Nanobody design against an actinomycete acyl carrier protein

Our target is an acyl carrier protein from Actinomycetes: MPVVPAALDAATVDTAVKRLVIAESRLSVPVERVADDELLDGPLLTVSSFGLVGMLMSLEDELGTELPDDIFLGRPLKTVADLVEAVLGASTVVTDPR

Our starting nanobody, numbered sequentially like the target, is: QVQLVESGGGLVQAGGSLRLSCAASGRTFSEYGFGWFRQAPGKERESVAAIGRRSRMTHYADSVKGRFTISRDNSKNTVYLQMNSLKPEDTAVYYCAALSGGPGGHADDYQYWGQGTQVTVSS

Backbone model:
């Protein structure tokens, strides 16, 4: 039974990623403070490589699906938008498995 | 509710290898991610390697990448750290830690910790 229709519009993924990078950076700011081009490791956010692995597991739990082991292979990973696009590109939202 | 016991530490010459084991007790091993941490005297504890619930989701500190391999065997409720090409700077107490839905980005995220096993690398 697919869970696809409830899940993964871009806004939902954007908000989830922003919430998680805020938590990983140990900040207490609203998600609106985080621009799409905000660096994952920069003036505002401090997301370690170890934290990224943990965030993927949290996203899998939220999304009710598995993300690929190699989700970041061959992708730029500097900004919040990069992470959101990696998740959206890997998502099985409304997929018909091919 | 989860107990972790490390083993396999010891004294080894530079260039040598050791395999650490972390035996976990508890009924939900497969729901945990794991991390290996180390702490040398006078230094802060640092992340060494992490593994998610799936055994291929792994990550390593730059200082150990290519030399250390983390793995898990869910049938034995055990996490391993294979350490090759050991250097004197790898000398530390090594700790295994578990986090439901983990791994985490910070040591403070982890729910359960082992007592640690000493690794000493002589030159």
């Amino acid at each position: 039974m697919p869970v696809v229709p409830a899940a993964l519009d871009a806004a939902t993924v954007d908000t989830a990623v922003k919430r998680l990078v805020i938590a990983e950076s140990r900040l207490s700011v609203p998600v609106e403070r985080v621009a799409d081009d905000e660096l994952l490791d920069g003036p505002l956010l401090t997301v370690s490589s170890f934290g990224l692995v943990g965030m993927l597991m949290s996203l899998e739990d939220e999304l009710g699906t598995e993300l690929p082991d190699d989700i970041f292979l061959g992708r730029p990973l500097k900004t919040v938008a990069d992470l959101v696009e990696a998740v959206l590109g890997a998502s099985t939202v409304v997929t018909d498995p091919r | 509710q989860v107990q972790l016991v490390e083993s396999g530490g010891g004294l080894v010459q530079a260039g040598g290898s050791l395999r650490l084991s972390c035996a976990a007790s508890g009924r939900t091993f497969s729901e945990y991610g794991f991390g290996w941490f180390r702490q040398a005297p006078g230094k802060e504890r640092e992340s060494v390697a992490a593994i998610g619930r799936r055994s291929r989701m792994t990550h390593y500190a730059d200082s150990v990448k290519g030399r250390f391999t983390i793995s898990r065997d869910n049938s034995k409720n055990t996490v391993y750290l294979q350490m090759n090409s050991l250097k004197p700077e790898d000398t530390a107490v090594y700790y295994c830690a578990a986090l439901s839905g983990g791994p985490g980005g910070h040591a403070d995220d982890y729910q359960y910790w082992g007592q640690g096993t000493q690794v000493t690398v002589s030159s």

Nothing here is measured in a lab: every structure and every effect is a computer prediction.

We begin with the binder swaps R56->N, G102->W and H106->R. R56 forms a salt bridge with target D69, G102 grazes target M57, and H106 contacts target E24 and R26. After these swaps, the binder is predicted to bind far more loosely. No reliable complex emerges, so we cannot single out a cause, and the starting design remains the parent we build on.

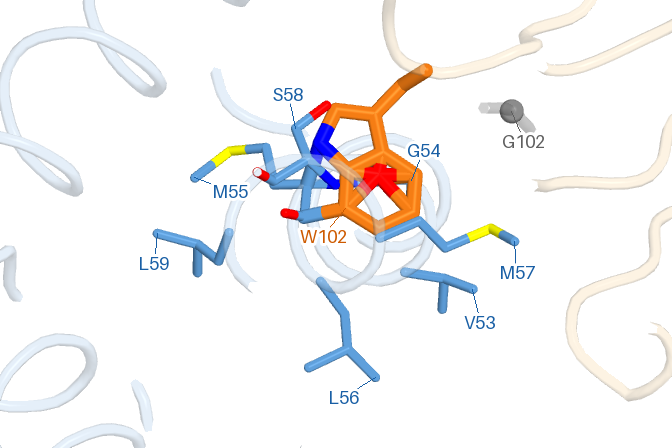
G102->W near target G54, M57 and S58, with the old side chain gray, the new one orange and target residues blue. Throughout, dashed lines are the polar contacts of just the one model drawn; the discussion ignores those that don't recur across predictions.

Next is G105->D in CDR3, where the glycine brushes target E24, S48, F50 and G51. Note that this swap is predicted to weaken affinity greatly. The binder cannot be placed with confidence, but an acidic side chain plausibly crowds this spot and repels E24. We keep the parent.

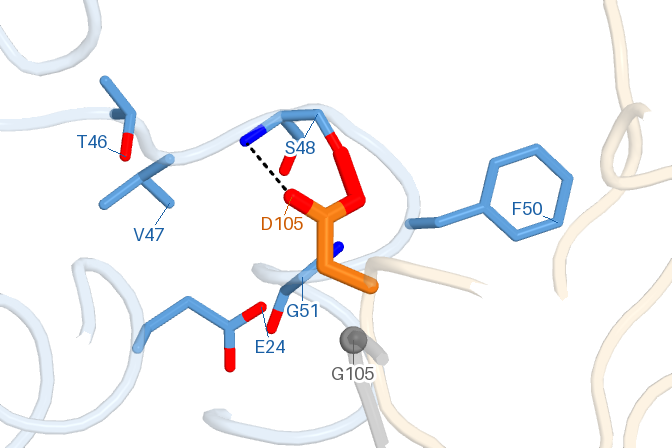
G105->D near target E24, S48, F50 and G51.

Now consider R53->Y, H59->L and H106->K. R53 pairs with target D61, H59 hydrogen-bonds to target S49 beside F50 and V53, and H106 contacts target E24 and R26. Carrying these swaps, the binder forms a predicted interaction far weaker than the parent's. Again the pose is uncertain. Losing the original polar contacts may matter, but we cannot separate the swaps, and we drop them all.

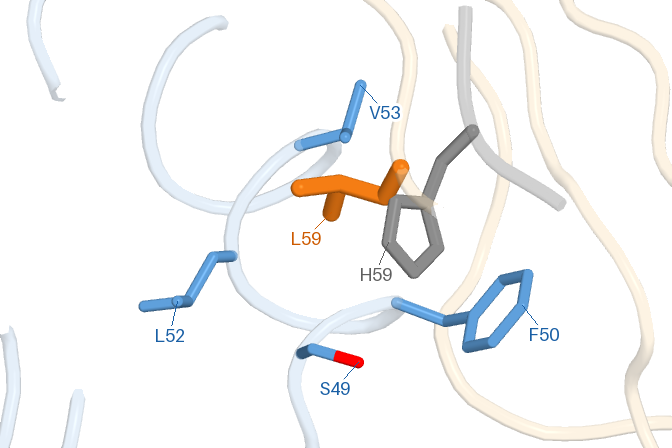
H59->L near target S49, F50 and V53.

This candidate combines G33->L in CDR1 with R56->G in CDR2. G33 has no steady partner, while R56 pairs with target D69. After these swaps, the binder is predicted to bind tighter. L33 rests against V53 and M57 on a target helix, and the backbone of binder G105 gains hydrogen bonds to target E24 and S48. Covering that hydrophobic patch may outweigh the lost salt bridge, though neither swap is tested alone. This is our new parent.

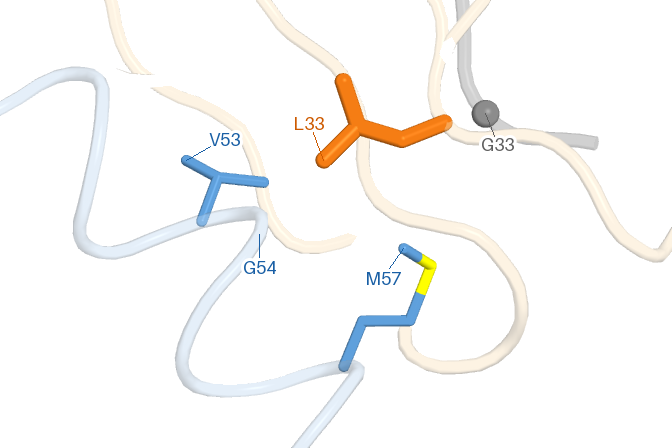
G33->L near target V53, G54 and M57.

We turn to E31->K, at a CDR1 position that only grazes target M57. Note that the swap improves predicted affinity. Lysine makes the same faint contact, so the contacts offer no explanation. The target face is rich in acidic residues, and trading negative charge for positive may help at a distance. We carry K31 forward.

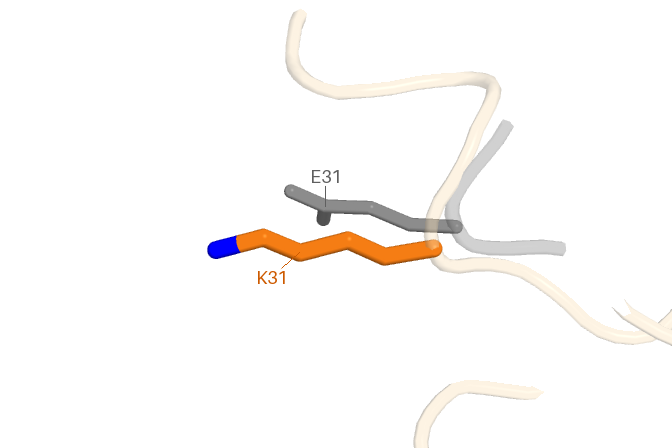
E31->K, with no target residue close enough to be drawn.

Next come S55->G, G101->S and G104->S. S55 and G101 have no steady partners, and G104 skims target E24, F50 and G51. Carrying these swaps, the binder forms a modelled interaction stronger than the parent's. S104 hydrogen-bonds to the target backbone at F50, G51 and G54, while its own backbone bonds to E24. Binder M57 shifts toward target V53 and F72, and binder L99 meets target M57. A small hydroxyl plausibly suits this close approach to the helix, but the credit belongs to the set, which we keep.

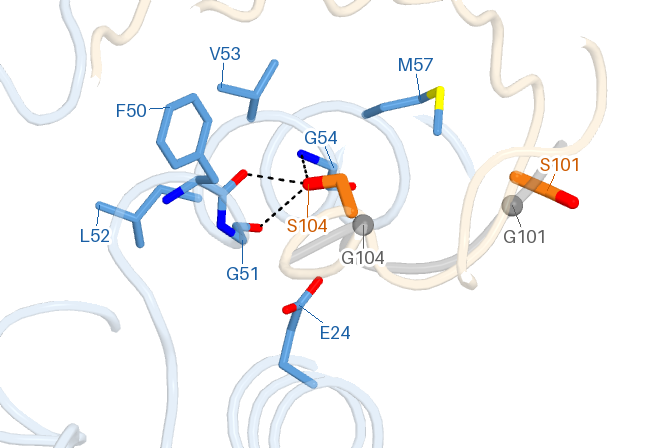
G104->S and G101->S near target E24, F50, G51, G54 and M57.

Now take G52->N in CDR2, where the glycine lightly touches target V53. After this swap, the binder is expected to bind tighter. The asparagine hydrogen-bonds to D69 in a target loop, and so does the backbone of binder G56. Satisfying that carboxylate appears to outweigh the loss of binder R53's salt bridge to target E60. This candidate becomes the parent.

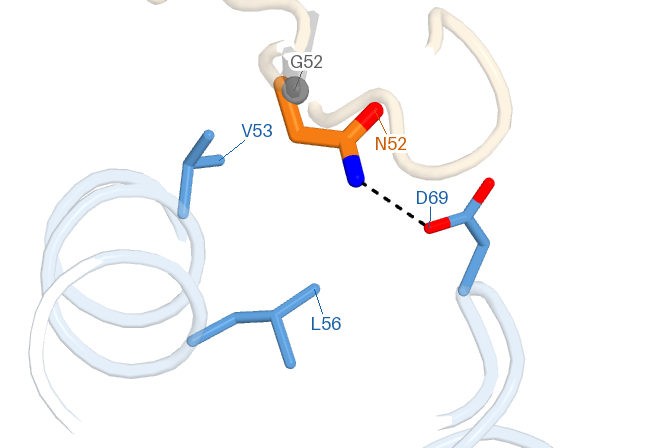
G52->N near target V53, L56 and D69.

Consider M57->K, which replaces a binder methionine nestled against target V53, L56 and F72. Note that it sharply weakens predicted affinity. The lysine leaves that patch to lie against target D69, and binder G56 loses its bond there. Even on an acidic target, this position seems to need a hydrophobic side chain. The methionine stays.

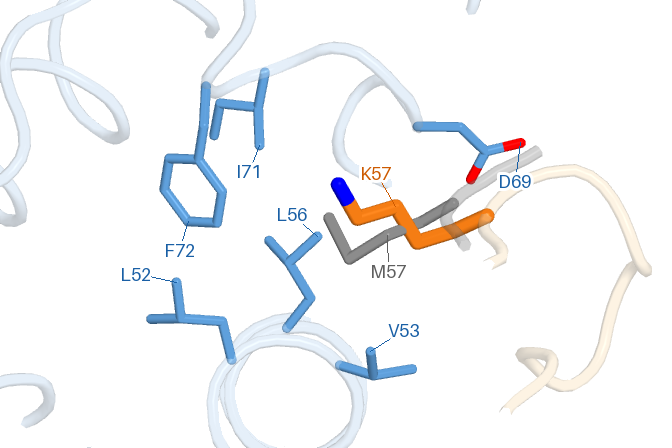
Binder M57->K near target V53, L56, D69 and F72.

Our next swap is S101->I, at a CDR3 serine that just reaches target M57. Carrying it, the binder forms a predicted interaction weaker than the parent's. Isoleucine touches that methionine just as lightly, so the contacts do not explain the loss. Perhaps the branched side chain constrains the loop. We keep serine.

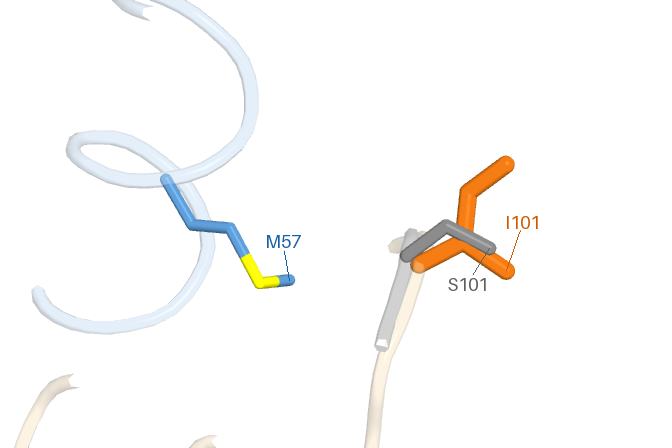
S101->I near target M57.

Here S101->I appears together with N52->I and H106->Q. N52 hydrogen-bonds to target D69, S101 grazes target M57, and H106 leans on target R26. After these swaps, the binder is predicted to bind much more loosely. I52 meets target M57 and I101 meets target S58, but Q106 scarcely reaches R26, and both N52's and G56's bonds to D69 disappear. That probably adds to the cost we saw for I101 alone. The parent stands.

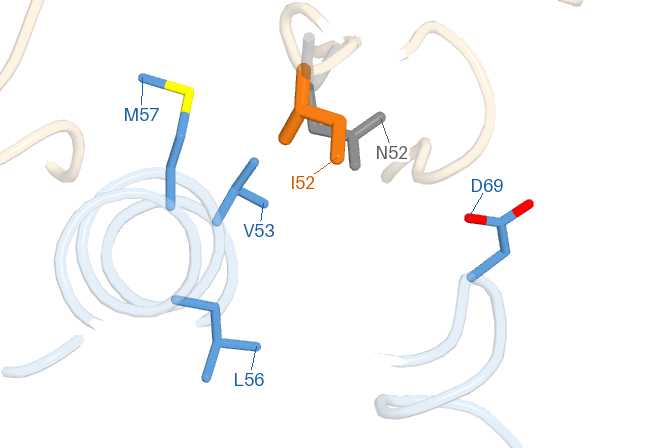
N52->I near target V53, L56, M57 and D69.

We return to position 105 with G105->R. The glycine's backbone hydrogen-bonds to target E24. Note that this swap greatly weakens predicted affinity. Yet the arginine keeps that bond, adds hydrogen bonds to target T46 and lies along S48. Meanwhile, binder H59 loses target V53 and binder P103 loses target A23. Since both charges fare badly here, I infer that a side chain disturbs how the loop sits. We keep glycine.

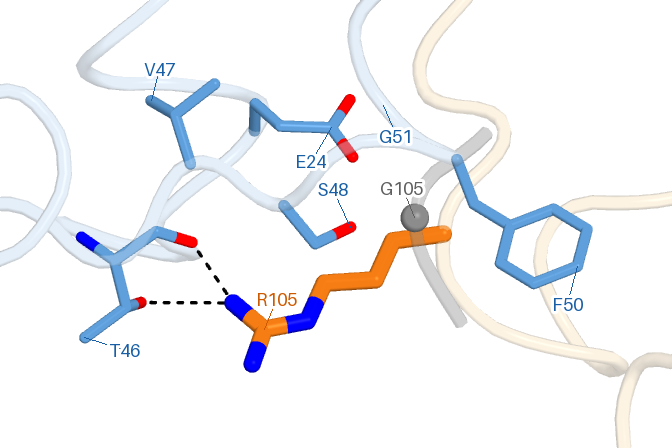
G105->R near target E24, T46 and S48.

This candidate carries R53->K and R54->H in CDR2. R53 lies against target M57 and pairs with D61, while R54 forms salt bridges with target E60 and D69 and bonds to the L67 backbone. Carrying these swaps, the binder forms a modelled interaction far weaker than the parent's. K53 finds no steady partner, and H54 only skims target E66 and D69. Arginine's reach and broad charged tip probably suit this acidic cluster, though we cannot divide the blame. Both arginines stay.

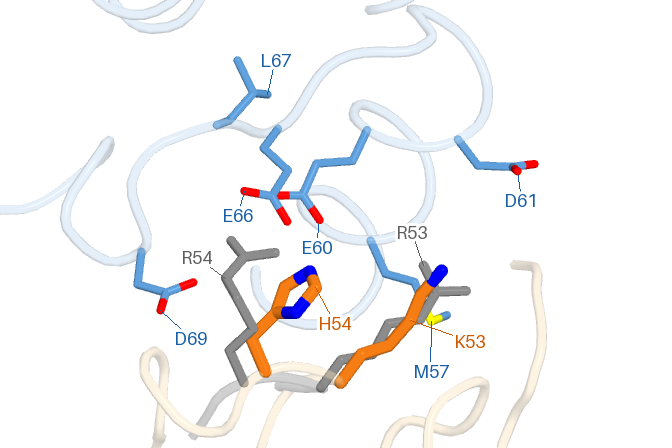
R54->H and R53->K near target E60, D61, E66, L67 and D69.

Now for G56->I, where the glycine's backbone hydrogen-bonds to target D69. After this swap, the binder is expected to bind more loosely. Isoleucine rests against D69, and the hydrogen bond is gone. A hydrocarbon is a poor partner for a carboxylate, and glycine may also let the backbone turn toward it. We retain G56.

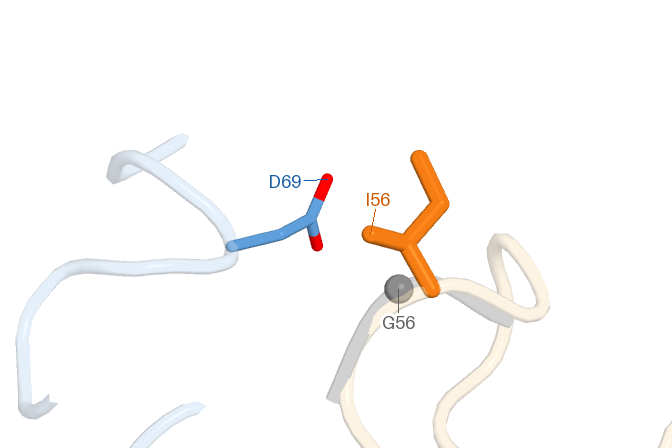
G56->I near target D69.

Next we have L33->T, N52->S and S101->N. L33 covers target V53 and M57, N52 bonds to target D69, and S101 brushes target M57. Note that together they weaken predicted affinity considerably. T33 keeps only M57, S52 no longer bonds to D69, and N101 remains peripheral. The shorter side chains at 33 and 52 may simply fall short of their partners, although neither is isolated. We discard the set.

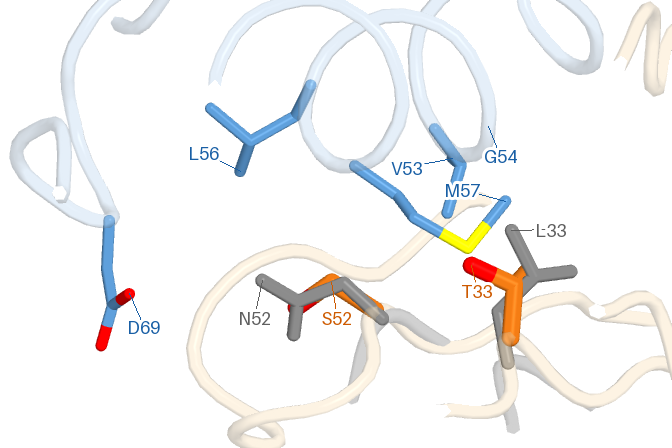
L33->T and N52->S near target V53, L56, M57 and D69.

Consider R54->L, S100->W and S104->H. R54 engages target E60, L67 and D69, S100 grazes target M57, and S104 bonds to target E24, F50 and G54. Carrying these swaps, the binder forms a predicted interaction far weaker than the parent's. There is no trustworthy pose to inspect. Removing R54's charge or crowding the helix with histidine could each contribute. The parent is unchanged.

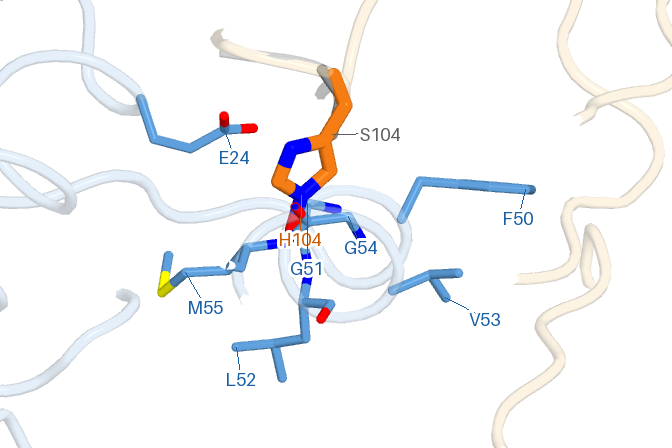
S104->H near target E24, F50, G51 and G54.

We move to G102->A, at a CDR3 glycine that skims target G54, M57 and S58. After this swap, the binder is predicted to bind more loosely. Alanine presses against G54 and gains a backbone hydrogen bond to S58. However, binder L99 loses target M57, and binder G56 loses its bond to target D69. Even a methyl group may be enough to shift the fit, so we keep glycine.

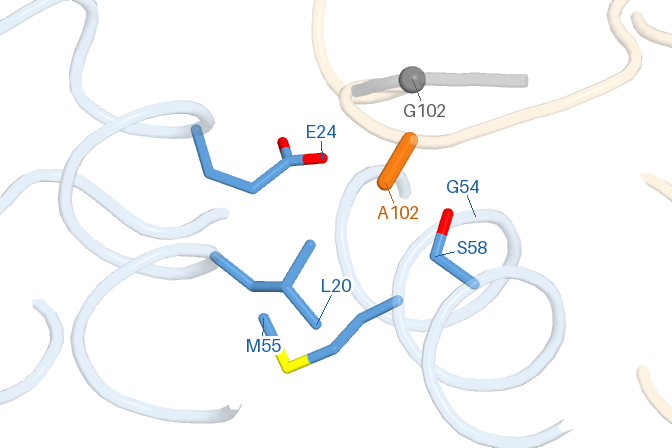
G102->A near target G54, M55 and S58.

Now take S100->V, at a serine in slight contact with target M57. Note that this swap weakens predicted affinity. Valine gains nothing locally, while binder L99 again loses target M57 and binder G56 loses its bond to target D69. The effect is probably indirect, through the shape of CDR3. Serine stays.

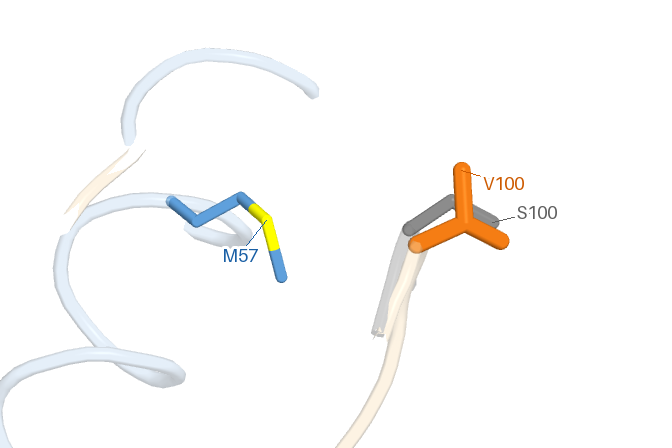
S100->V near target M57.

Our best design overall is the candidate that introduced G52->N. It also carries E31->K, G33->L, S55->G, R56->G, G101->S and G104->S. It has a confidently modelled interface and is predicted to bind far better than the starting nanobody.

Its sequence is: QVQLVESGGGLVQAGGSLRLSCAASGRTFSKYLFGWFRQAPGKERESVAAINRRGGMTHYADSVKGRFTISRDNSKNTVYLQMNSLKPEDTAVYYCAALSSGPSGHADDYQYWGQGTQVTVSS

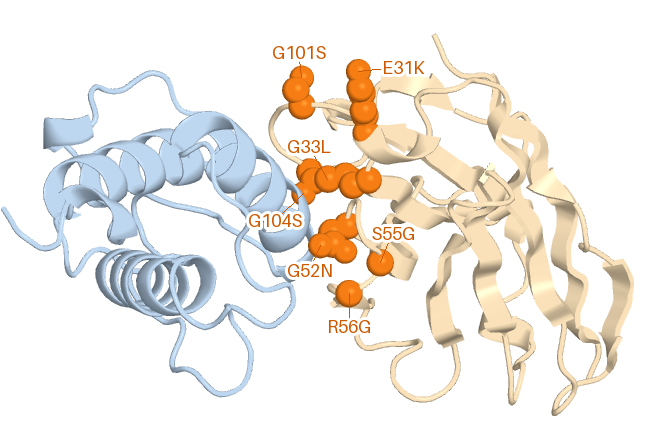
The whole final complex, with the target pale blue, the binder pale orange and side chains that differ from the start as orange spheres.

So what does this target want? The predictions favor hydrophobic cover for its helical face at F50, V53, L56 and M57, extending to F72. Binder L33, M57 and L99 supply much of it, with S47, A50 and H59 around target F50. Methionine at binder position 57 has the most direct support, since lysine alone is so costly there.

Along the target's acidic edge, the predictions favor positive charges and hydrogen-bond donors. Binder R53 and R54 reach target E60, D61 and D69, with the arginines' value inferred from combined swaps. Binder N52 and the G56 backbone bond to target D69, and lysine is preferred to glutamate at the outlying binder position 31.

In CDR3, the predictions favor small residues: serine at 100, 101 and 104, and glycine at 102 and 105. These appear to let the loop lie close to the target helix and bond to target E24, while binder H106 and D109 meet target R26. The models argue against branched hydrophobic residues at binder positions 56, 100 and 101, against a charge in the hydrophobic patch, and against enlarging G102 or G105, even when the larger residue makes new contacts of its own.